Interviewer: The target is a bacterial thioredoxin-like fold domain-containing protein: MIEVKVLGVGCANCKTTQDLIEKVCDDNDIAINLEKIEDQVKIMEYGIMSTPGVIVDGKIAHAGGIPENNHIIVV

The starting antibody Fv, numbered sequentially along each chain, is: VH: EVQLLESGGGVVQPGGSLRLSCAASGFTVGNYDMNWVRQAPGRGLEWVSAIYNNGGTTYYADSVKGRFTISRDNSKNTLYLQMNSLRAEDTAVYYCAKDVLILSKQGYKFTIYYWGQGTLVTVSS VL: DIVMTQSPLSLPVTPGEPASISCRSSQSLVDSNGITFLDWYLQKPGQSPQLLIYLASYRDSGVPDRFSGSGSGTDFTLKISRVEAEDVGVYYCMQNLQIPYTFGQGTRLEIK

The two are predicted to dock like this:
Amino acid sequence: MIEVKVLGVGCANCKTTQDLIEKVCDDNDIAINLEKIEDQVKIMEYGIMSTPGVIVDGKIAHAGGIPENNHIIVV
Amino acid sequence: EVQLLESGGGVVQPGGSLRLSCAASGFTVGNYDMNWVRQAPGRGLEWVSAIYNNGGTTYYADSVKGRFTISRDNSKNTLYLQMNSLRAEDTAVYYCAKDVLILSKQGYKFTIYYWGQGTLVTVSS
Amino acid sequence: DIVMTQSPLSLPVTPGEPASISCRSSQSLVDSNGITFLDWYLQKPGQSPQLLIYLASYRDSGVPDRFSGSGSGTDFTLKISRVEAEDVGVYYCMQNLQIPYTFGQGTRLEIK
């Protein structure tokens, strides 16, 4: 089970990012455990520079704006 | 749009120093794994160095360890390669490169995906 | 270090004919989850390298389906079913299972 965290404080881009990741993973039968992190203190602990952030098993996969196809590849 | 633009290449004598810069746009450099890869004229690709997004841990090929330092400045959105004690064999085009995440049913990996245009470093007497 | 060995190093091909490039690693590129850490890059004349194939067998977006990758463990193959003029360049396999990341020597594909 891949652990995915979507970081952001109540923003439309953050919701869009979460929905995109869930849909793409569902469409490709990729099992993920997705957690939404909206607590600003917790977000700062991950060290990202901008939101929405996407964390995969503790490593930053994307930060800043909605991910485009070339920022995360799903198979 | 992700763009990477290297600069700072030039001609230098053996034992000299150069600092390469890679100006990034379309993403924040501190949030991603970043790499330097070089290619000697008429030769193949050689990975040189990486800086990881989590904690900024740095790694080097043995051929450059102790002489080259990778770093970044997030306020300028720029990756650097400080090259000291340059040798003739360091002559190459140096590429800045950014990883992307690949997710699959089995797990994930990162891979080098975006490359700059390169900057030429020539070490000659 | 993981040594990556390509063959052939020079590959002249008649347009429309198939091409095959071999890449062998000095140790398995498959991790404990079954992920294969083998990618293929193409460097066209005068350009930066570009990703063609990732995870040994998946084509990147926009890569024509005449390109295919196969193999597992230590033996990998890139095939082009019908070579076109735009395929000219140097092909590299690369492993990123462990630091240092290493490339094969490159295979120069040319039209004869």
């Amino acid at each position: 089970m891949i652990e995915v965290k979507v970081l952001g404080v109540g923003c439309a881009n953050c919701k869009t990012t979460q929905d995109l990741i869930e849909k793409v993973c569902d469409d490709n039968d990729i099992a993920i455990n997705l957690e939404k992190i909206e607590d600003q203190v917790k977000i700062m602990e991950y060290g990202i520079m901008s939101t929405p952030g996407v964390i995969v098993d503790g490593k930053i996969a994307h930060a800043g704006g909605i991910p485009e196809n070339n920022h995360i590849i799903v198979v | 749009e992700v763009q990477l633009l290297e600069s700072g290449g030039g001609v230098v004598q053996p034992g000299g120093s150069l600092r390469l810069s890679c100006a990034a746009s379309g993403f924040t450099v501190g949030n991603y794994d970043m790499n330097w890869v070089r290619q000697a004229p008429g030769r193949g690709l050689e990975w040189v160095s990486a800086i990881y997004n989590n904690g900024g841990t740095t790694y080097y090929a043995d051929s450059v360890k102790g002489r080259f330092t990778i770093s970044r400045d997030n306020s300028k959105n720029t990756l650097y390669l400080q090259m000291n004690s340059l040798r003739a064999e360091d002559t190459a085009v140096y590429y800045c490169a950014k990883d992307v995440l690949i997710l699959s049913k089995q797990g994930y990996k990162f891979t080098i995906y975006y490359w700059g245009q390169g900057t030429l470093v020539t070490v000659s007497s | 270090d993981i040594v990556m060995t390509q063959s052939p190093l020079s590959l002249p091909v008649t347009p429309g004919e198939p091409a095959s490039i071999s890449c062998r690693s000095s140790q398995s590129l498959v991790d404990s989850n079954g992920i294969t850490f083998l990618d293929w890059y193409l460097q066209k004349p005068g350009q930066s390298p570009q990703l063609l194939i990732y995870l040994a067998s998946y084509r990147d977006s926009g890569v024509p389906d005449r390109f295919s990758g196969s193999g597992s463990g230590t033996d990998f193959t890139l095939k082009i079913s019908r070579v076109e003029a735009e395929d000219v360049g140097v092909y590299y396999c690369m492993q990123n299972l462990q630091i240092p990341y290493t490339f094969g020597q490159g295979t120069r594909l040319e039209i004869k």

Designer: Every structure and effect on binding here is computed rather than measured.

Interviewer: Should heavy L103→R, in CDR-H3, be considered a predicted gain-of-binding variant?

Designer: No, it is predicted to lose binding. Neither it nor the starting design can be placed reliably on the target, so contacts cannot explain why.

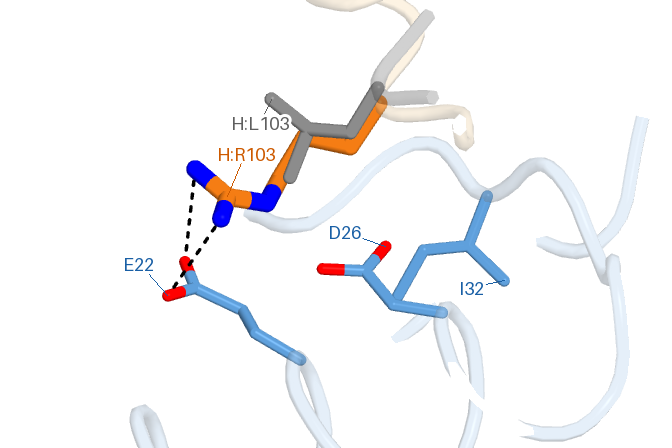
Heavy L103→R near target E22, D26 and I32, with the old binder overlaid on the new pose, the old side chain gray, the new orange and target residues blue. These views use one predicted model apiece and draw its polar contacts as dashes; the discussion ignores those that don't recur across predictions.

Interviewer: Does heavy S104→N with light Y58→D, in CDR-H3 and CDR-L2, give the target a stronger predicted partner?

Designer: No, a weaker one is expected. Its position is also uncertain, leaving the cause open.

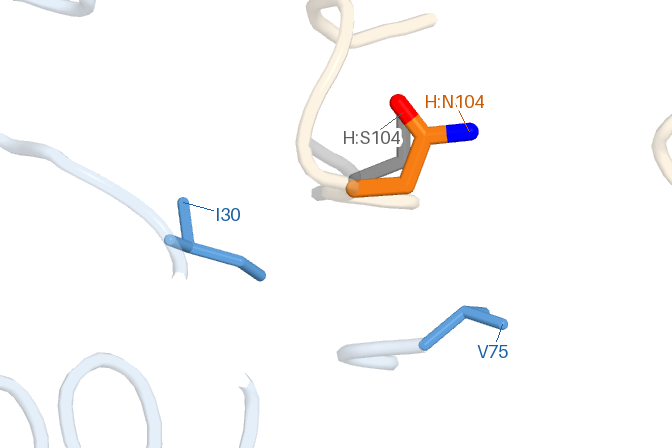
Heavy S104→N near target I30 and V75.

Interviewer: Is heavy G26→P in CDR-H1, with S104→Q and Y113→F in CDR-H3, worth synthesizing?

Designer: Probably not; predicted binding looks unchanged, and no dependable pose emerges.

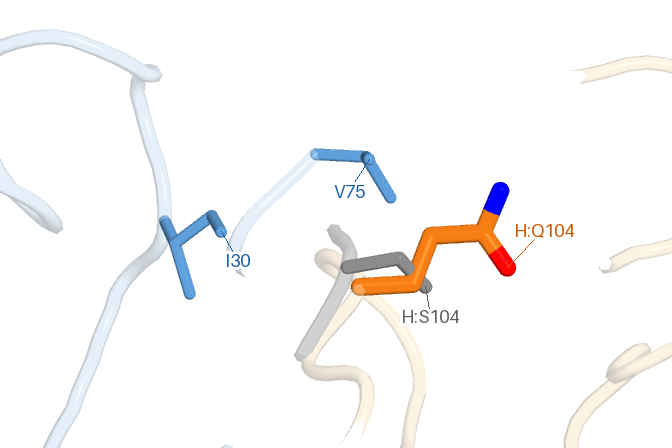
Heavy S104→Q near target I30 and V75.

Interviewer: Do the CDR mutations heavy D33→F, heavy Y108→R and light D60→L damage the interface?

Designer: Yes, predicted binding suffers. All three shift the charge toward positive, but without a trustworthy pose I cannot assign a cause.

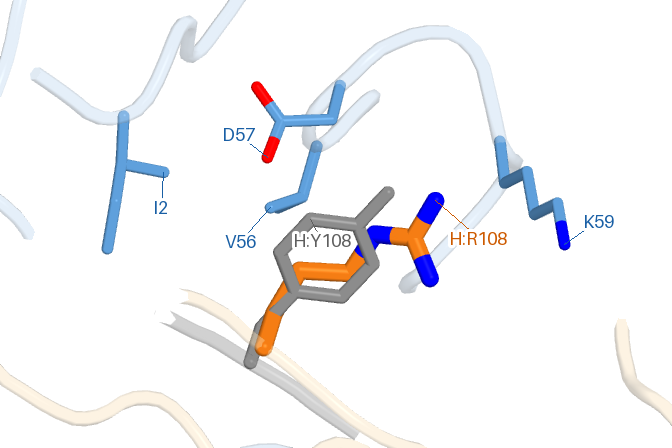
Heavy Y108→R near target I2, V56, D57 and K59.

Interviewer: Does heavy S104→Y with the light framework mutation Y54→I improve modelled affinity?

Designer: No, modelled affinity is about equal, so the starting design stays. Heavy Y104 only grazes target I2, I30 and V75, while light I54 brushes target V75, perhaps too lightly to matter.

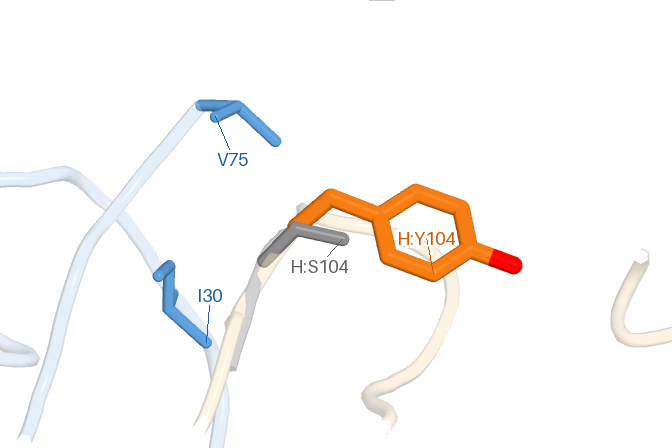
Heavy S104→Y near target I30 and V75.

Interviewer: My colleague expects heavy N31→D, in CDR-H1, to bind more poorly. Do you agree?

Designer: No, predicted binding is comparable, and the mutation is not kept. The aspartate hydrogen-bonds to the backbone of target M49 and rests against M49 and A63, with no evident net benefit.

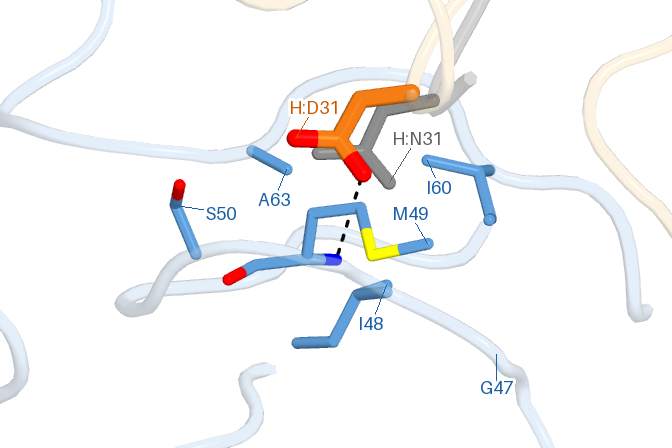
Heavy N31→D near target G47, M49 and A63.

Interviewer: Should heavy L101→F with S104→T, both in CDR-H3, count as a predicted gain?

Designer: Yes, this variant gains predicted binding and becomes the current lead. Heavy F101 sits against target V56, A61 and I72, and its backbone hydrogen-bonds to those of target H71 and I73. Heavy T104 meets target V75. The phenyl ring and threonine's methyl group plausibly suit these nonpolar surfaces, though I cannot separate their contributions.

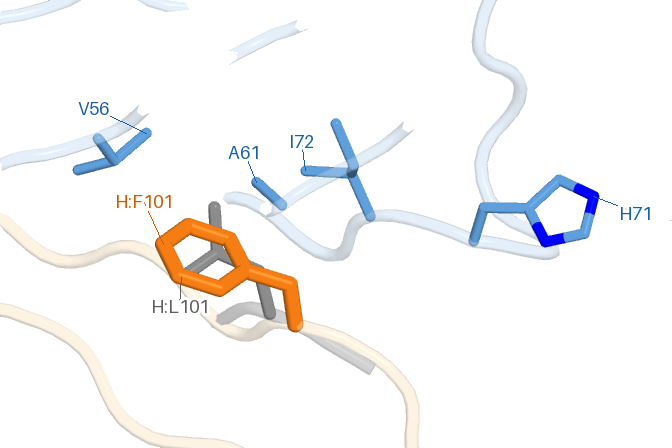
Heavy L101→F near target V56, A61, H71 and I72.

Interviewer: Take heavy T28→N with Y114→V. Heavy T28 touches target M49, while Y114 lies against target N70 and hydrogen-bonds to its backbone. Is this a stronger predicted partner?

Designer: No, it is modelled as equivalent, so the current lead stays. Heavy N28 hydrogen-bonds to target S50, and heavy V114 still touches target N70. Heavy V2 and K98 also reach N70, and heavy V100 meets target I72. The new contacts may simply offset those lost.

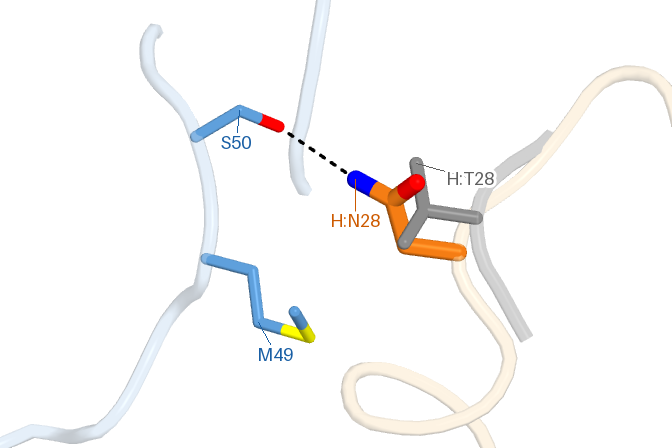
Heavy T28→N near target M49 and S50.

Interviewer: Is heavy N31→L with Y113→W worth synthesizing? Heavy N31 touches target M49 and A63 and hydrogen-bonds to the M49 backbone; heavy Y113 leans on target I73.

Designer: No, it is predicted to bind worse, and its placement becomes uncertain. Leucine cannot make asparagine's side-chain hydrogen bond, and tryptophan may be too bulky; either could be responsible.

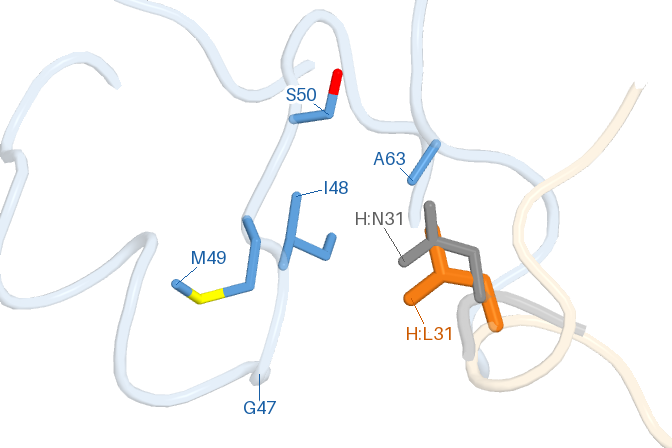
Heavy N31→L near target G47, M49 and A63.

Interviewer: Consider heavy Y32→N, G107→Y and Y108→T. Heavy Y32 contacts target H62 and H71, hydrogen-bonding to H62 and the A63 backbone. Heavy G107 skims target I2, and heavy Y108 meets target V56 and D57. Does the interface suffer?

Designer: Yes, predicted binding suffers badly, and no reliable pose remains. Removing two aromatic rings may cost packing, while replacing flexible glycine may strain CDR-H3.

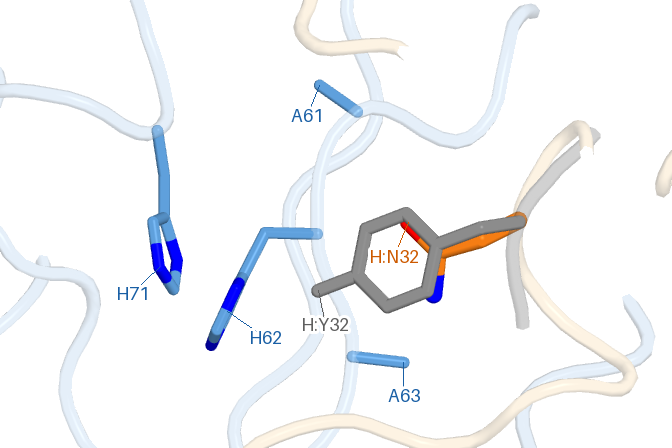
Heavy Y32→N near target A61, H62, A63 and H71.

Interviewer: Does heavy I102→M with L103→I improve predicted affinity? Heavy I102 rests on target I73; heavy L103 touches target I2 and pairs backbones with I73 and V75.

Designer: No, predicted affinity is far poorer, with no settled pose. Isoleucine branches closer to the backbone than leucine and might fit poorly here, although the methionine could also be responsible.

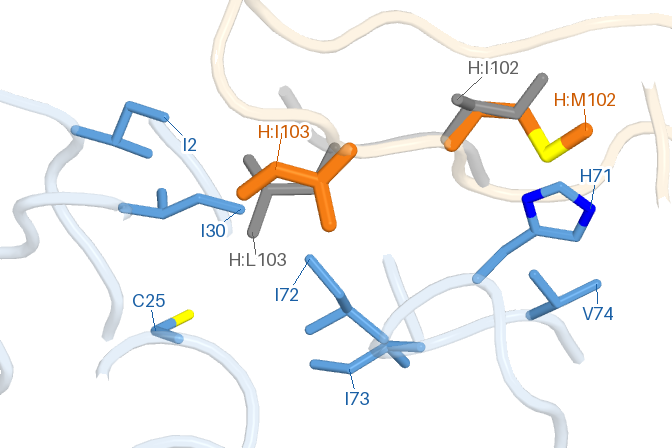
Heavy L103→I and I102→M near target I2, I72, I73 and V74.

Interviewer: What about heavy Y32→L, N54→F and L103→V? Heavy Y32 and L103 make the contacts just described, while N54, in CDR-H2, has no consistent partner. Is my colleague right to expect poorer binding?

Designer: Yes, predicted binding is much poorer, and the pose is again unresolved. Arginine, isoleucine and valine at heavy 103 all appear in losing variants, suggesting a preference for leucine, though only arginine is tested alone.

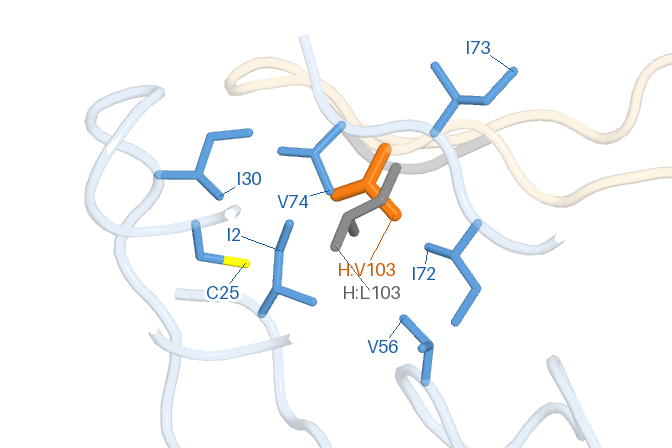
Heavy L103→V near target I2, V56, I72 and I73.

Interviewer: Should heavy Y32→L, V100→A and Y114→F count as a predicted gain? Heavy V100 touches target H71, and the tyrosines hydrogen-bond to target H62, A63 and N70.

Designer: Yes, it gains predicted binding and becomes the current lead. Heavy L32 lies against target H62, heavy F114 against target N70 and H71, and heavy A100 makes only glancing contacts. Heavy E1, T28 and N31 gain hydrogen bonds to target E68, A63 and G47, respectively. Meanwhile, heavy N53, K98 and F101 lose contacts with target I60, H71 and I72. Smaller side chains may let the loops resettle, but no single mutation earns the credit. The tyrosines' hydrogen bonds appear dispensable in this combination.

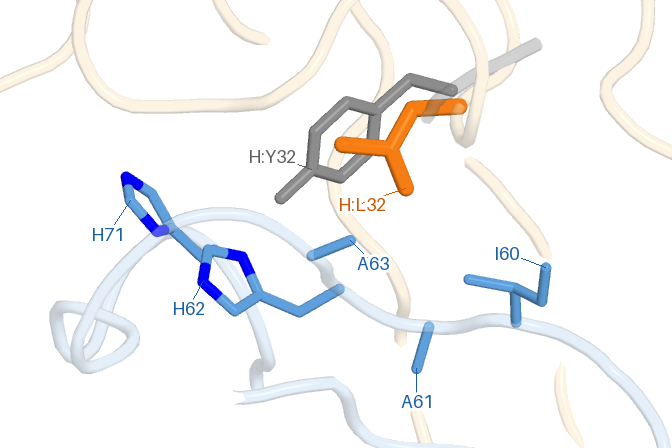
Heavy Y32→L near target H62, A63 and H71.

Interviewer: Heavy F110→V replaces a CDR-H3 ring lying against target K59. Does that make a stronger predicted partner?

Designer: No, a weaker one is predicted. Valine hardly reaches K59, suggesting that the ring usefully covers lysine's hydrocarbon stem. Heavy N31 and K105 also lose packing against target M49 and I30, respectively. New contacts, including a salt bridge from heavy D33 to target K59, apparently do not compensate.

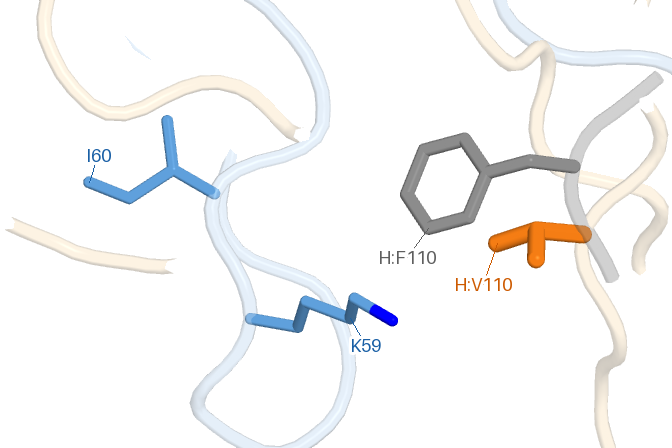
Heavy F110→V near target K59 and I60.

Interviewer: Heavy D99→M changes a CDR-H3 residue with no lasting target contact. Is it worth synthesizing?

Designer: Yes, likely so: predicted binding improves, making this the current lead. Methionine has no steady partner either, so contacts do not explain the gain. Removing a charge near the loop's base might favor its bound shape.

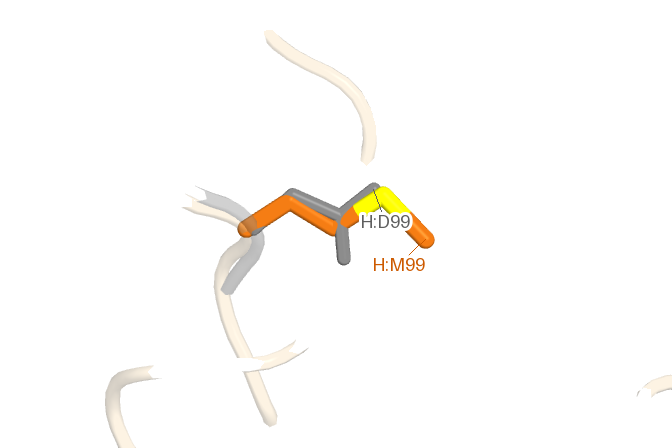
Heavy D99→M, with no target residue close enough to draw.

Interviewer: Does light D31→N damage the interface? That CDR-L1 aspartate makes no persistent target contact.

Designer: Yes, predicted binding suffers greatly, although asparagine also lacks a steady contact. Heavy T28, N31 and K105 lose packing against target A63, M49 and I30, respectively. That suggests an indirect shift in the pose, though its cause is unclear.

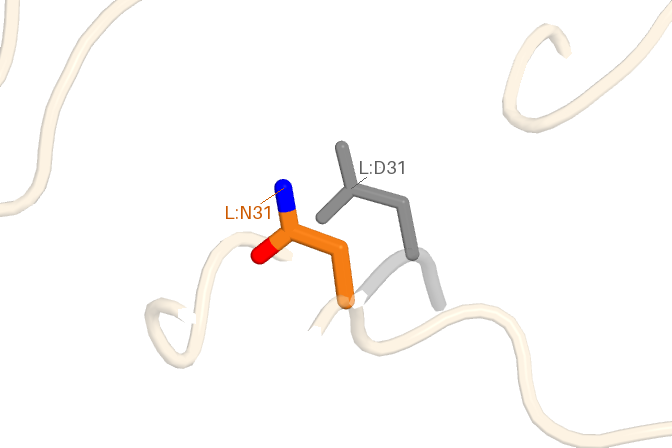
Light D31→N, with no target residue close enough to draw.

Interviewer: Take heavy F27→Y, L32→V and F101→L. Heavy F27 grazes target H62, A63 and G64, heavy L32 meets target H62, and heavy F101 covers target V56, A61 and I72. Is predicted affinity better?

Designer: No, predicted affinity is far poorer. Heavy Y27 makes only light contact, V32 scarcely reaches target A61 and H62, and heavy T28 and N31 lose packing against target M49. Heavy L101 keeps phenylalanine's partners and backbone bonds, so disturbance of CDR-H1 is a plausible cause, though the lost ring may also matter.

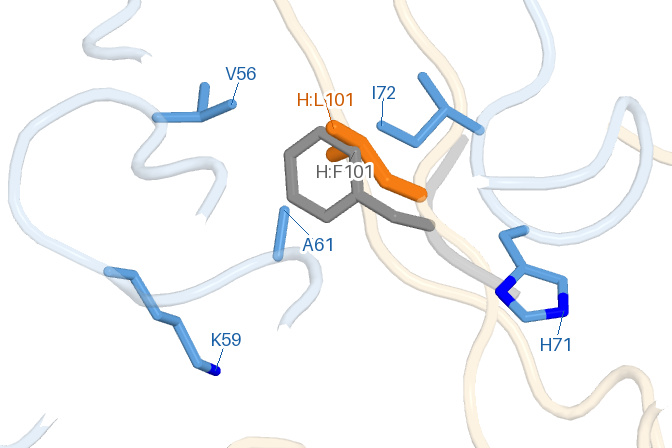
Heavy F101→L near target V56, A61, H71 and I72.

Interviewer: Which design is best overall?

Designer: The one carrying heavy Y32→L, D99→M, V100→A, L101→F, S104→T and Y114→F. Its predicted binding is far better than the starting design's, with moderate confidence in the modelled interface.

Its sequence is: VH: EVQLLESGGGVVQPGGSLRLSCAASGFTVGNLDMNWVRQAPGRGLEWVSAIYNNGGTTYYADSVKGRFTISRDNSKNTLYLQMNSLRAEDTAVYYCAKMAFILTKQGYKFTIYFWGQGTLVTVSS VL: DIVMTQSPLSLPVTPGEPASISCRSSQSLVDSNGITFLDWYLQKPGQSPQLLIYLASYRDSGVPDRFSGSGSGTDFTLKISRVEAEDVGVYYCMQNLQIPYTFGQGTRLEIK

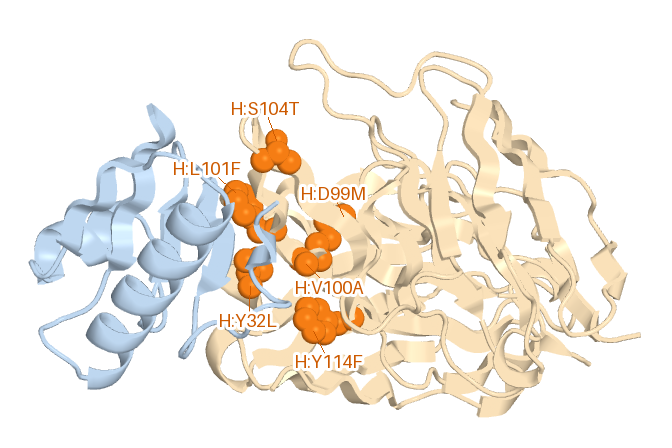
The final complex, with the target pale blue, the binder pale orange and side chains that differ from the start as orange spheres.

Interviewer: What does this target want from a binder?

Designer: The predictions favor a CDR-H3 that pairs with the target's C-terminal strand, with heavy 101 and 103 making backbone hydrogen bonds to target H71, I73 and V75. Nonpolar side chains accompany that pairing: heavy F101 and L103 cover target I2, V56, A61 and I72, while heavy I102 and T104 and light Y54 and Y58 surround target I73 and V75. Aromatic rings suit heavy 110, against target K59, and heavy 114, against target N70 and H71.

In CDR-H1, they favor heavy T28 near target M49 and A63, a side chain at heavy 31 that can hydrogen-bond to the target backbone, and heavy L32 against target H62, at least alongside heavy A100 and F114. Away from direct contact, they prefer methionine over aspartate at heavy 99 and aspartate over asparagine at light 31.

They argue against replacing heavy L103 or shrinking heavy F110. More tentatively, because those variants combine mutations, they also disfavor leucine at heavy 31 and asparagine or valine at heavy 32.